The target is a DUF86 domain-containing protein from a Candidatus Diapherotrites archaeon.

Target sequence: MTRDESLYISEILEQIELIQASVKGRQKTDFVKDLNLRDATIRRIEVIGEAAKSISEKTKAKHPKVSWKEISGTRDVLIHAYFGVDLNILWNIIKADLPLLKQQMKKIKEEQERL

Starting minibinder: DDADERARDLAIFLKYQRRAEAFSDEIAERHGGALIGFVVLVILASIAKKFLERRLRRRDDDDDDDDDDDDARLFEREFERELREYRERYLRPR

Backbone model:
Amino acid sequence: MTRDESLYISEILEQIELIQASVKGRQKTDFVKDLNLRDATIRRIEVIGEAAKSISEKTKAKHPKVSWKEISGTRDVLIHAYFGVDLNILWNIIKADLPLLKQQMKKIKEEQERL
Amino acid sequence: DDADERARDLAIFLKYQRRAEAFSDEIAERHGGALIGFVVLVILASIAKKFLERRLRRRDDDDDDDDDDDDARLFEREFERELREYRERYLRPR
């Protein structure tokens, strides 16, 4: 169980790094025009959310400043298919939210490894 | 027809999107550690789900005598419920 949770935290970190690498050196307009990049980013955010669902309530209670509910929250396929996801929102997640989440996940990983 | 209804739904949804973004700016001013983009995404997912659920229910069973005011009240109630949860979490007064 504890080893499995470390794998979920590492998965979140890996997906963030993959997203960051995929947009490195690109502008928002490049992101908007590249359908494959956009779809891949959405998929990676979904993987992050699924991994966050698997983290224990005990760990989540120790780190209440992490937005666990929002990370795990349903990114509803209906938004993407019916109304479309606003790409400004996705770009803000990449540029502001993911760096903060990365820092938070690294802190949790380091605390677990000190034992 | 269905295209006109979808266009009206989108126009209403975009108004909620602007409101959610304005609300998230308030959170960002007062709480720099919040994942604001994820917050907006979660709020909008909840509203979009209500649009689809309501539309599927109305097409299947009843005539269209129920007016748009009842739908507007339901969407507004859901939106305010979401905002109340986030106000309590991020904007608690001192």

Every structure here was predicted, and every binding outcome was inferred from those predictions without measurement.

## Variant 1: H31V

Binder His31, in helix 1, had no steady contact with the target. As a result of H31V, much predicted affinity was lost. The variant had no reliable docked position, which the contacts did not explain. The starting design remained the template.

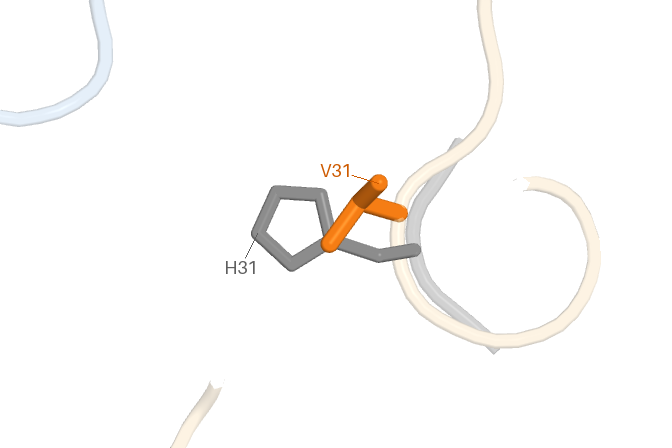
H31V laid onto the earlier pose, with the old side chain gray and the new one orange; target residues are blue in close-ups, but none is near enough to draw here. Throughout, dashed lines are the polar contacts of just the one model drawn; only those that persist from model to model count as bonds in the text.

## Variant 2: Q17K/L35Q/I36P/A48Q

Binder Gln17 hydrogen-bonded to target Asp86, and loop residue Leu35 lay against target Ser67, Ile71, Asp97 and Leu100. In binder helix 2, Ile36 made a backbone hydrogen bond to target Asp97, and Ala48 touched target Ile79 and Phe83.

The modeled complex suggested that these mutations tightened binding, and the variant became the template. Lys17 formed a salt bridge with Asp86. Gln35 hydrogen-bonded to target Ser67 and Gln104, and Gln48 to the target backbone at Tyr82 and Phe83, while Pro36 only grazed Asp97. The new polar bonds probably helped, though no mutation could be credited alone.

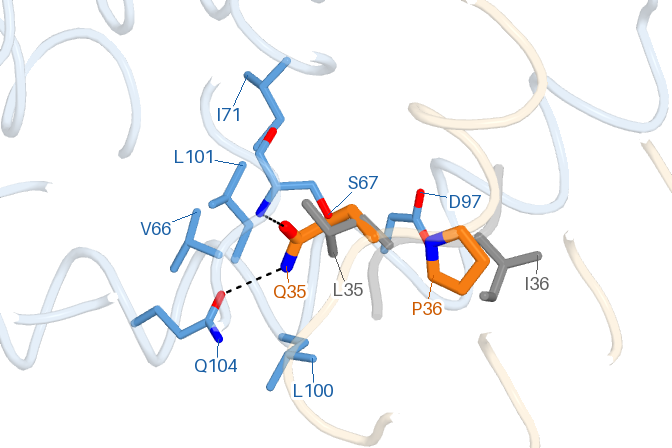
L35Q and I36P with target Val66, Ser67, Ile71, Asp97, Leu100, Leu101 and Gln104.

## Variant 3: V39I

Binder Val39, in helix 2, rested against target Glu70. The predicted effect of V39I was negligible, and the template stayed. Isoleucine kept the same contact, so its extra carbon apparently found nothing useful to cover.

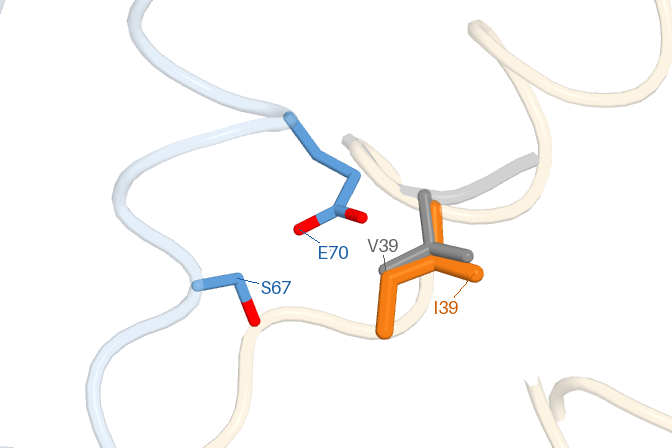
V39I with target Ser67 and Glu70.

## Variant 4: K49R

Binder Lys49, also in helix 2, touched target His80. With K49R, predicted affinity was neither gained nor lost, leaving the template in place. Arg49 made no lasting contact, suggesting that the His80 contact contributed little.

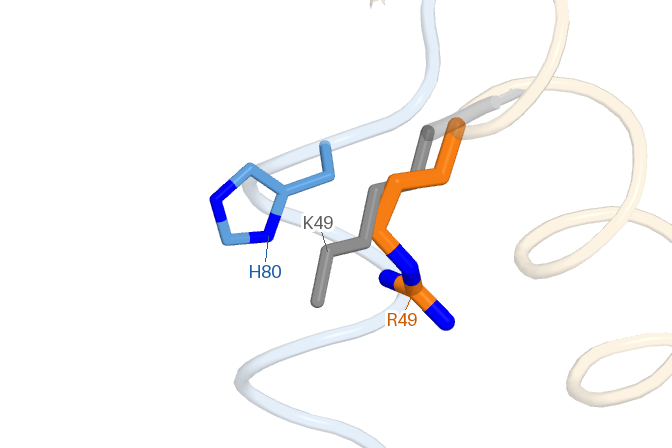
K49R with target His80.

## Variant 5: A34I/F51Y/R89A

Binder Ala34 skimmed target Lys65, Ser67 and Leu100, and binder Phe51 packed against target Tyr82 and Phe83. Arg89, in binder helix 3, formed a salt bridge with target Glu70.

The model suggested that the mutations loosened binding, so they were dropped. Ile34 added no contact, and neither Tyr51 nor Ala89 engaged the target. Losing both the charge pair and the hydrophobic packing was a plausible cause.

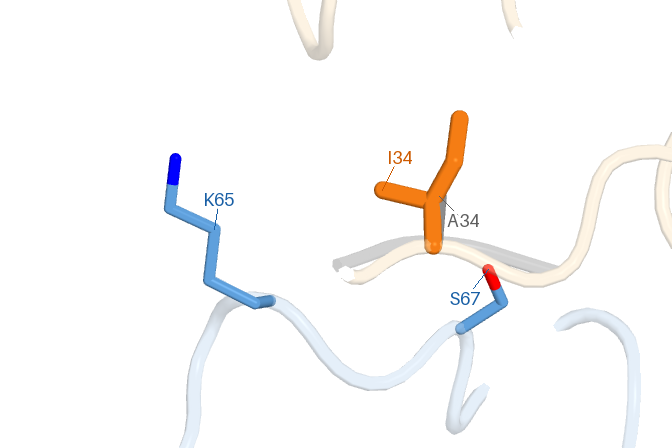
A34I with target Lys65 and Ser67.

## Variant 6: Q35N/K49Q/Y86N

Binder Gln35 linked target Ser67 and Gln104 while lying against Ile71 and Asp97. Binder Lys49 touched target His80, and binder Tyr86 covered target Glu70.

The combination was predicted to be strongly unfavorable and was discarded. Asn35, one carbon shorter, held Ser67 but lost the other three partners. Gln49 left His80, and Asn86 hardly reached Glu70. The shorter side chains probably could not span the same gaps.

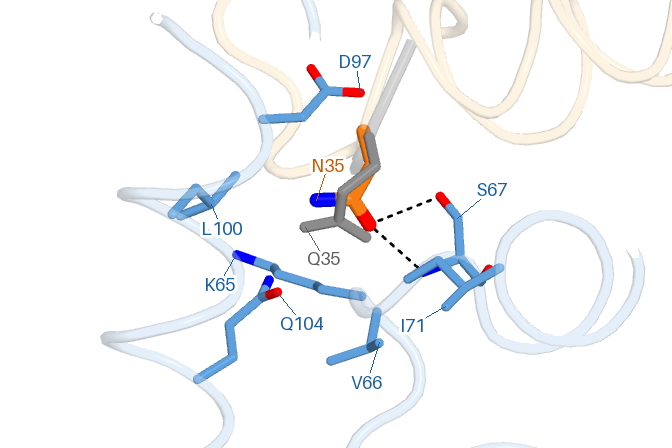
Q35N with target residues including Ser67, Ile71, Asp97 and Gln104.

## Variant 7: R6I/G33Y/P36Y

Binder Arg6 touched target Phe83, the backbone of binder Gly33 hydrogen-bonded to target Gln104, and binder Pro36 brushed target Asp97.

As a result of these mutations, predicted affinity fell sharply, and the template was kept. Ile6 lost its contact, Tyr33 traded the hydrogen bond for packing on target Leu100, and Tyr36 added nothing. Binder Gln35 also lost its bonds to target Ser67, suggesting that the bulky rings had distorted the loop.

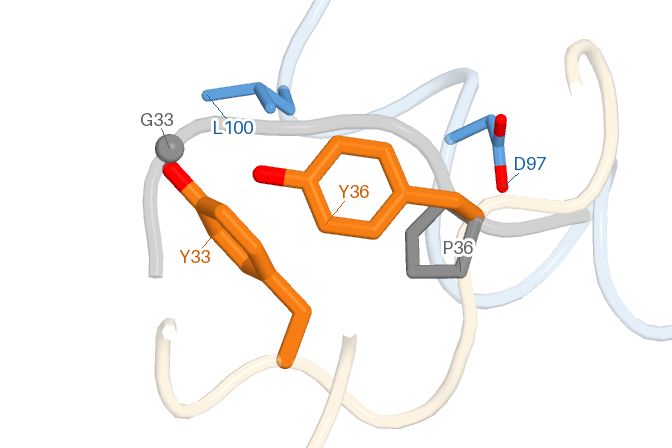
G33Y and P36Y with target Asp97 and Leu100, the old binder laid onto the new pose.

## Variant 8: R55M

Binder Arg55, in helix 2, hydrogen-bonded to target Tyr82. The modeled complex indicated that R55M loosened binding, and it was not retained. Methionine, which lacks arginine's hydrogen-bond donors, made no steady contact. Binder helix 1 also lost packing on target Phe83 and Asp86, so Arg55 may have steadied this whole end of the interface.

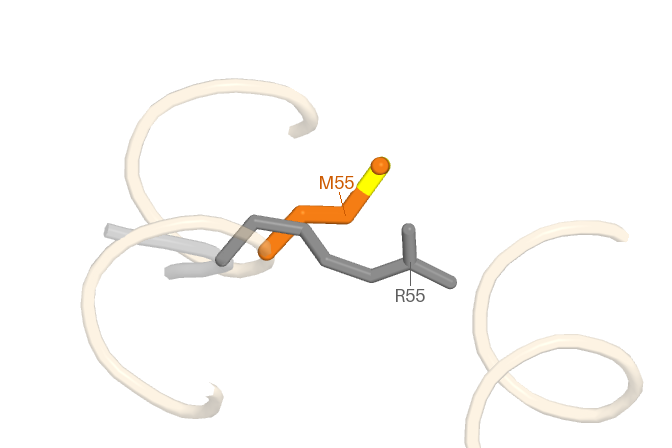
R55M, the old binder laid onto the new pose, with no target residue near enough to draw.

## Variant 9: G33F/Q35T/A45H

Binder Gly33 and Gln35 both bonded to target Gln104, with Gln35 also holding Ser67. Binder Ala45 lay against target Val77.

The prediction for this set was strongly unfavorable, and it was dropped. His45 kept the Val77 contact, but Phe33 had no partner and Thr35 merely grazed target Asp97. The loss of the loop's hydrogen bonds was the likeliest cause.

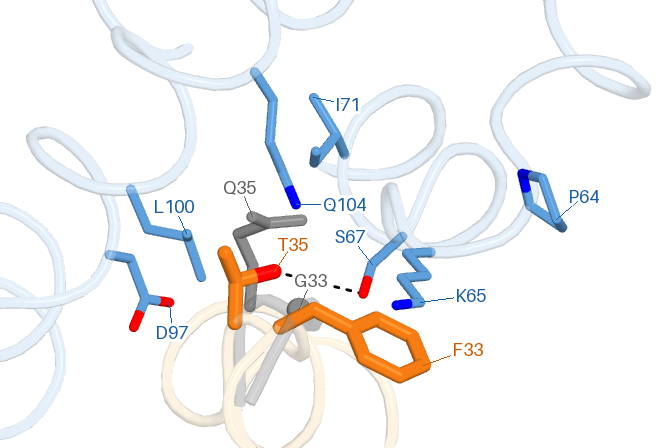
Q35T and G33F with target residues including Ser67, Asp97 and Gln104.

## Variant 10: F13Y/H31V/P93L

Binder Phe13 packed against target Phe83, and binder His31 now touched target Lys65. Pro93, near the binder's C-terminus, had no steady partner.

With these mutations, predicted affinity was gained, and the variant became the template. Tyr13 preserved the aromatic contact, Val31 made none, and Leu93 reached target Pro64 and Lys65. That added nonpolar packing may have helped, though it was not tested alone. H31V, damaging in the starting design, was evidently tolerated in this background.

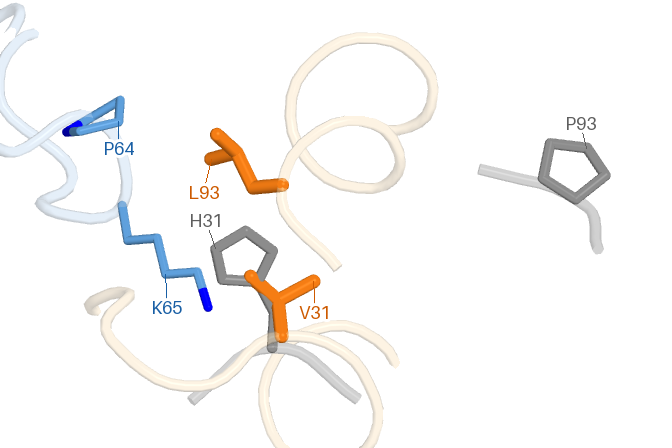
P93L and H31V with target Pro64 and Lys65, the old binder laid onto the new pose.

## Variant 11: L10V/Q35I/L93H

Binder Leu10 touched target Phe83, and binder Leu93 covered target Pro64 and Lys65. Binder Gln35 bonded to target Ser67 and Gln104 and lay against Ile71, Asp97 and Leu101.

The model suggested looser binding, so the template stayed. Val10 kept its contact, but Ile35 and His93 lost theirs. Isoleucine has no polar group to replace the glutamine amide, which probably explained part of the decline.

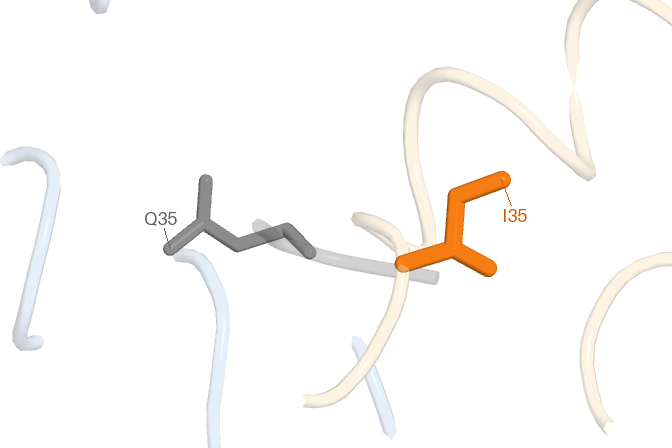
Q35I, the old binder laid onto the new pose, with no target residue near enough to draw.

## Variant 12: R6Q/Y13I/Q35E

Binder Arg6 skimmed target Tyr82 and Phe83, binder Tyr13 packed against Phe83, and binder Gln35 bridged target Ser67 and Gln104.

These mutations were computed to be strongly unfavorable and were discarded. Gln6 and Ile13 made no steady contacts, and binder Gln48 lost its bonds to the target backbone. Glu35 kept Ser67 but lost Gln104 and placed a negative charge beside target Asp97. Both repulsion and a weaker hold around Phe83 could have contributed.

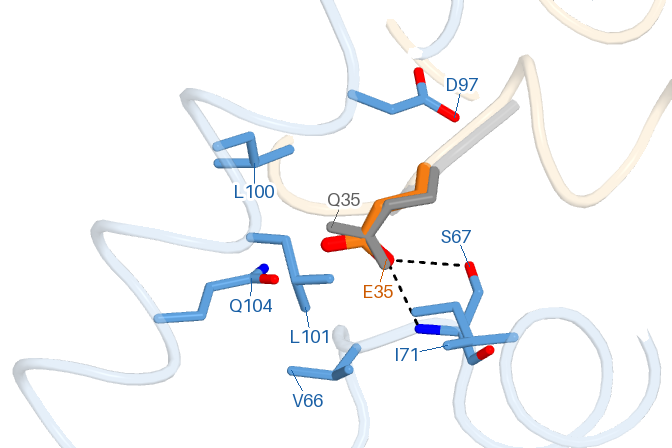
Q35E with target residues including Ser67, Ile71, Asp97 and Gln104.

## Variant 13: G32E

Binder Gly32, in the loop, lightly touched target Lys65. As a result of G32E, predicted affinity was essentially unchanged, and the template stood. Glu32 formed no salt bridge despite the opposite charge nearby. Binder Ala34 gained a backbone hydrogen bond to Lys65 while binder Leu93 lost contact with it, perhaps an even trade.

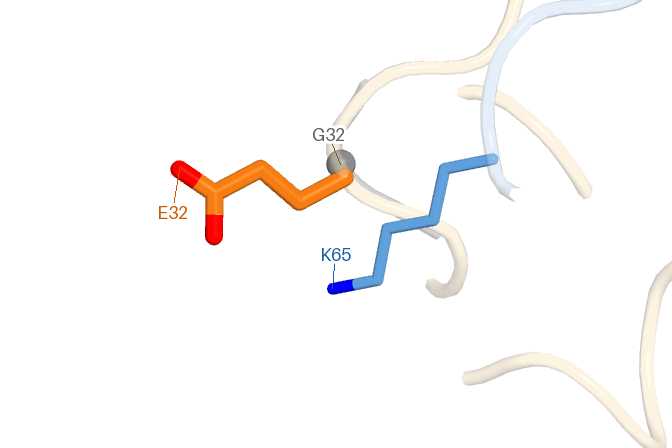
G32E with target Lys65.

## Variant 14: L10M/A34L/Q48V

Binder Leu10 touched target Phe83, and binder Ala34 skimmed target Lys65, Ser67 and Leu100. Binder Gln48 lay along target Ala81, Tyr82 and Phe83, bonding to the backbone of the last two.

The modeled complex suggested that the mutations loosened binding, and they were dropped. Met10 and Leu34 behaved like their predecessors, whereas Val48 lost every contact. Valine, short and nonpolar, was the likeliest cause, despite some new contacts elsewhere.

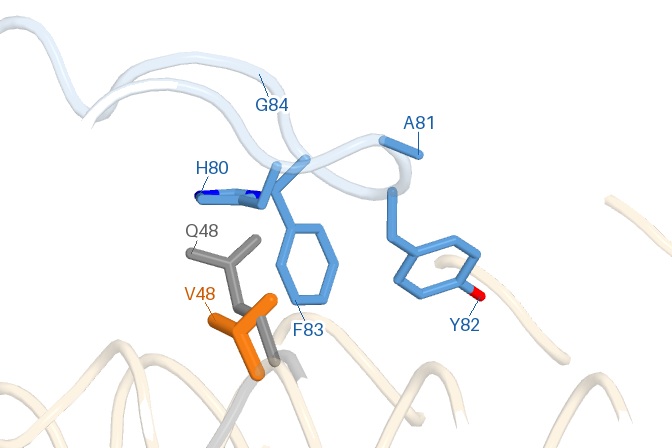
Q48V with target His80, Ala81, Tyr82, Phe83 and Gly84.

## Variant 15: F38L/V39I/L44W/A45S

In binder helix 2, Phe38 nestled among target Ile45, Glu70, Ile71, Thr74, Ile93, Asp97 and Leu98. Binder Val39 touched target Glu70, while binder Leu44 and Ala45 grazed target Ile89 and Val77, respectively.

The predicted effect was strongly unfavorable, so the template stayed. Leu38 kept a backbone bond to Asp97 but packed only against Ile71 and Ile93. Ile39 still touched Glu70, Trp44 brushed target Phe83, and Ser45 rested on Val77. V39I alone had been neutral earlier, and an underfilled hydrophobic pocket seemed the best explanation.

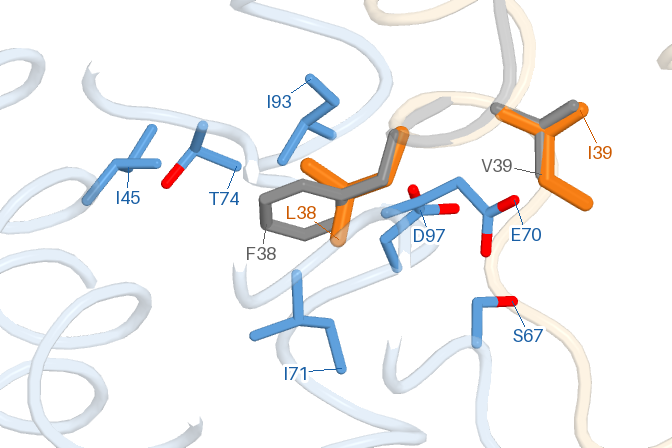
F38L and V39I with target Ile45, Ser67, Glu70, Ile71, Thr74, Ile93 and Asp97.

## Variant 16: Q35N/L41Q/L93F

Binder Gln35 spanned target Ser67 and Gln104. Binder Leu41 packed against target Val77, Ile89 and Ile93, and binder Leu93 against target Pro64 and Lys65.

With these mutations, much predicted affinity was lost, and they were discarded. Asn35 again held only Ser67, and Phe93 made no steady contact. Gln41 kept Val77 and hydrogen-bonded to target Thr74 but left both isoleucines. One new bond apparently could not repay so much lost contact.

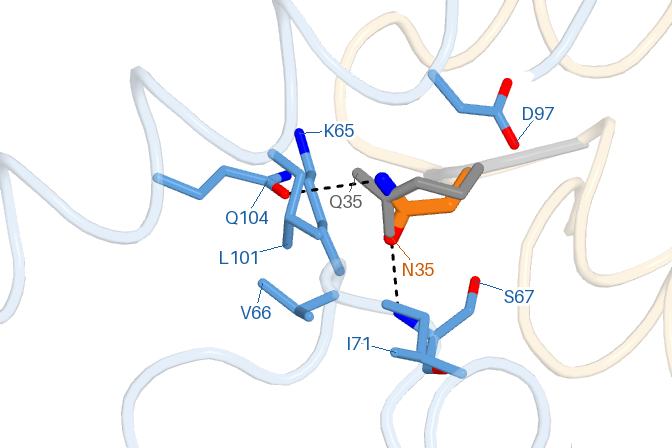
Q35N with target residues including Ser67, Ile71, Leu101 and Gln104.

## Variant 17: F51L

Binder Phe51, in helix 2, packed against target Tyr82 and Phe83. The modeled complex suggested that F51L tightened binding, and the variant became the template. Leu51 touched only Tyr82, but binder Asp9 and Leu52 now packed against that ring too. The smaller, still nonpolar side chain probably let its neighbors settle closer.

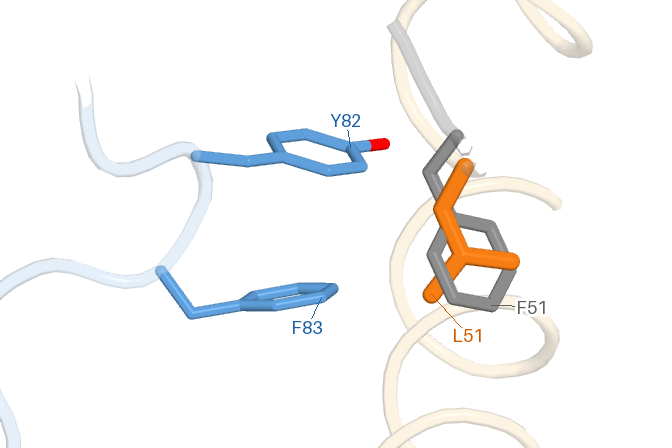
F51L with target Tyr82 and Phe83.

## The final design

The last template was the best design overall, carrying F13Y/Q17K/H31V/L35Q/I36P/A48Q/F51L/P93L. It was predicted to bind far better than the starting design, with a confidently modeled interface.

Final sequence: DDADERARDLAIYLKYKRRAEAFSDEIAERVGGAQPGFVVLVILASIQKKLLERRLRRRDDDDDDDDDDDDARLFEREFERELREYRERYLRLR

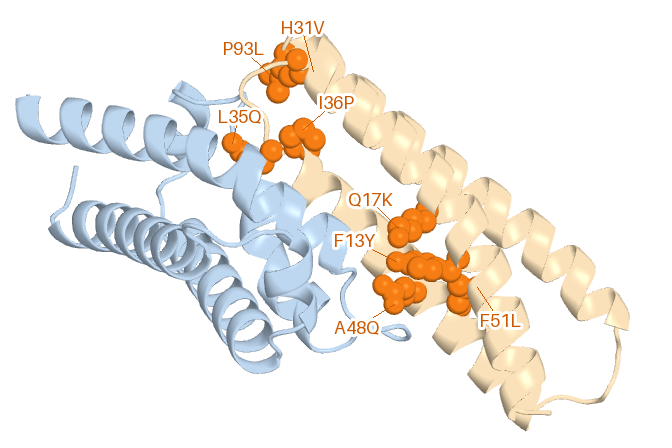
The final complex, with the target pale blue, the binder pale orange and the mutated side chains as orange spheres.

## What the target wants

At the center, the predictions favored a large aromatic at binder position 38, filling the pocket around target Ile45, Ile71, Ile93 and Leu98, and leucine at 41 against target Val77 and Ile89. In the binder loop, they favored glycine at 33 and glutamine at 35, which was long enough to bridge target Ser67 and Gln104 and uncharged beside Asp97.

Around target Tyr82 and Phe83, the favored binder residues were an aromatic at 13, glutamine at 48 for the target backbone, leucine at 51 and arginine at 55 as a hydrogen-bond donor. Binder Lys17 and Arg89 paired with target Asp86 and Glu70, binder Tyr86 and Tyr90 covered Glu70, and binder Leu93 rested on target Pro64 and Lys65.

The predictions argued against bulky rings at binder position 33, short, nonpolar or acidic residues at 35, a smaller side chain at 38, and removing the polar groups at 48, 55 or 89. Most of these preferences came from combined mutations, so those at 51 and 55, each isolated by a single mutation, had the most direct support.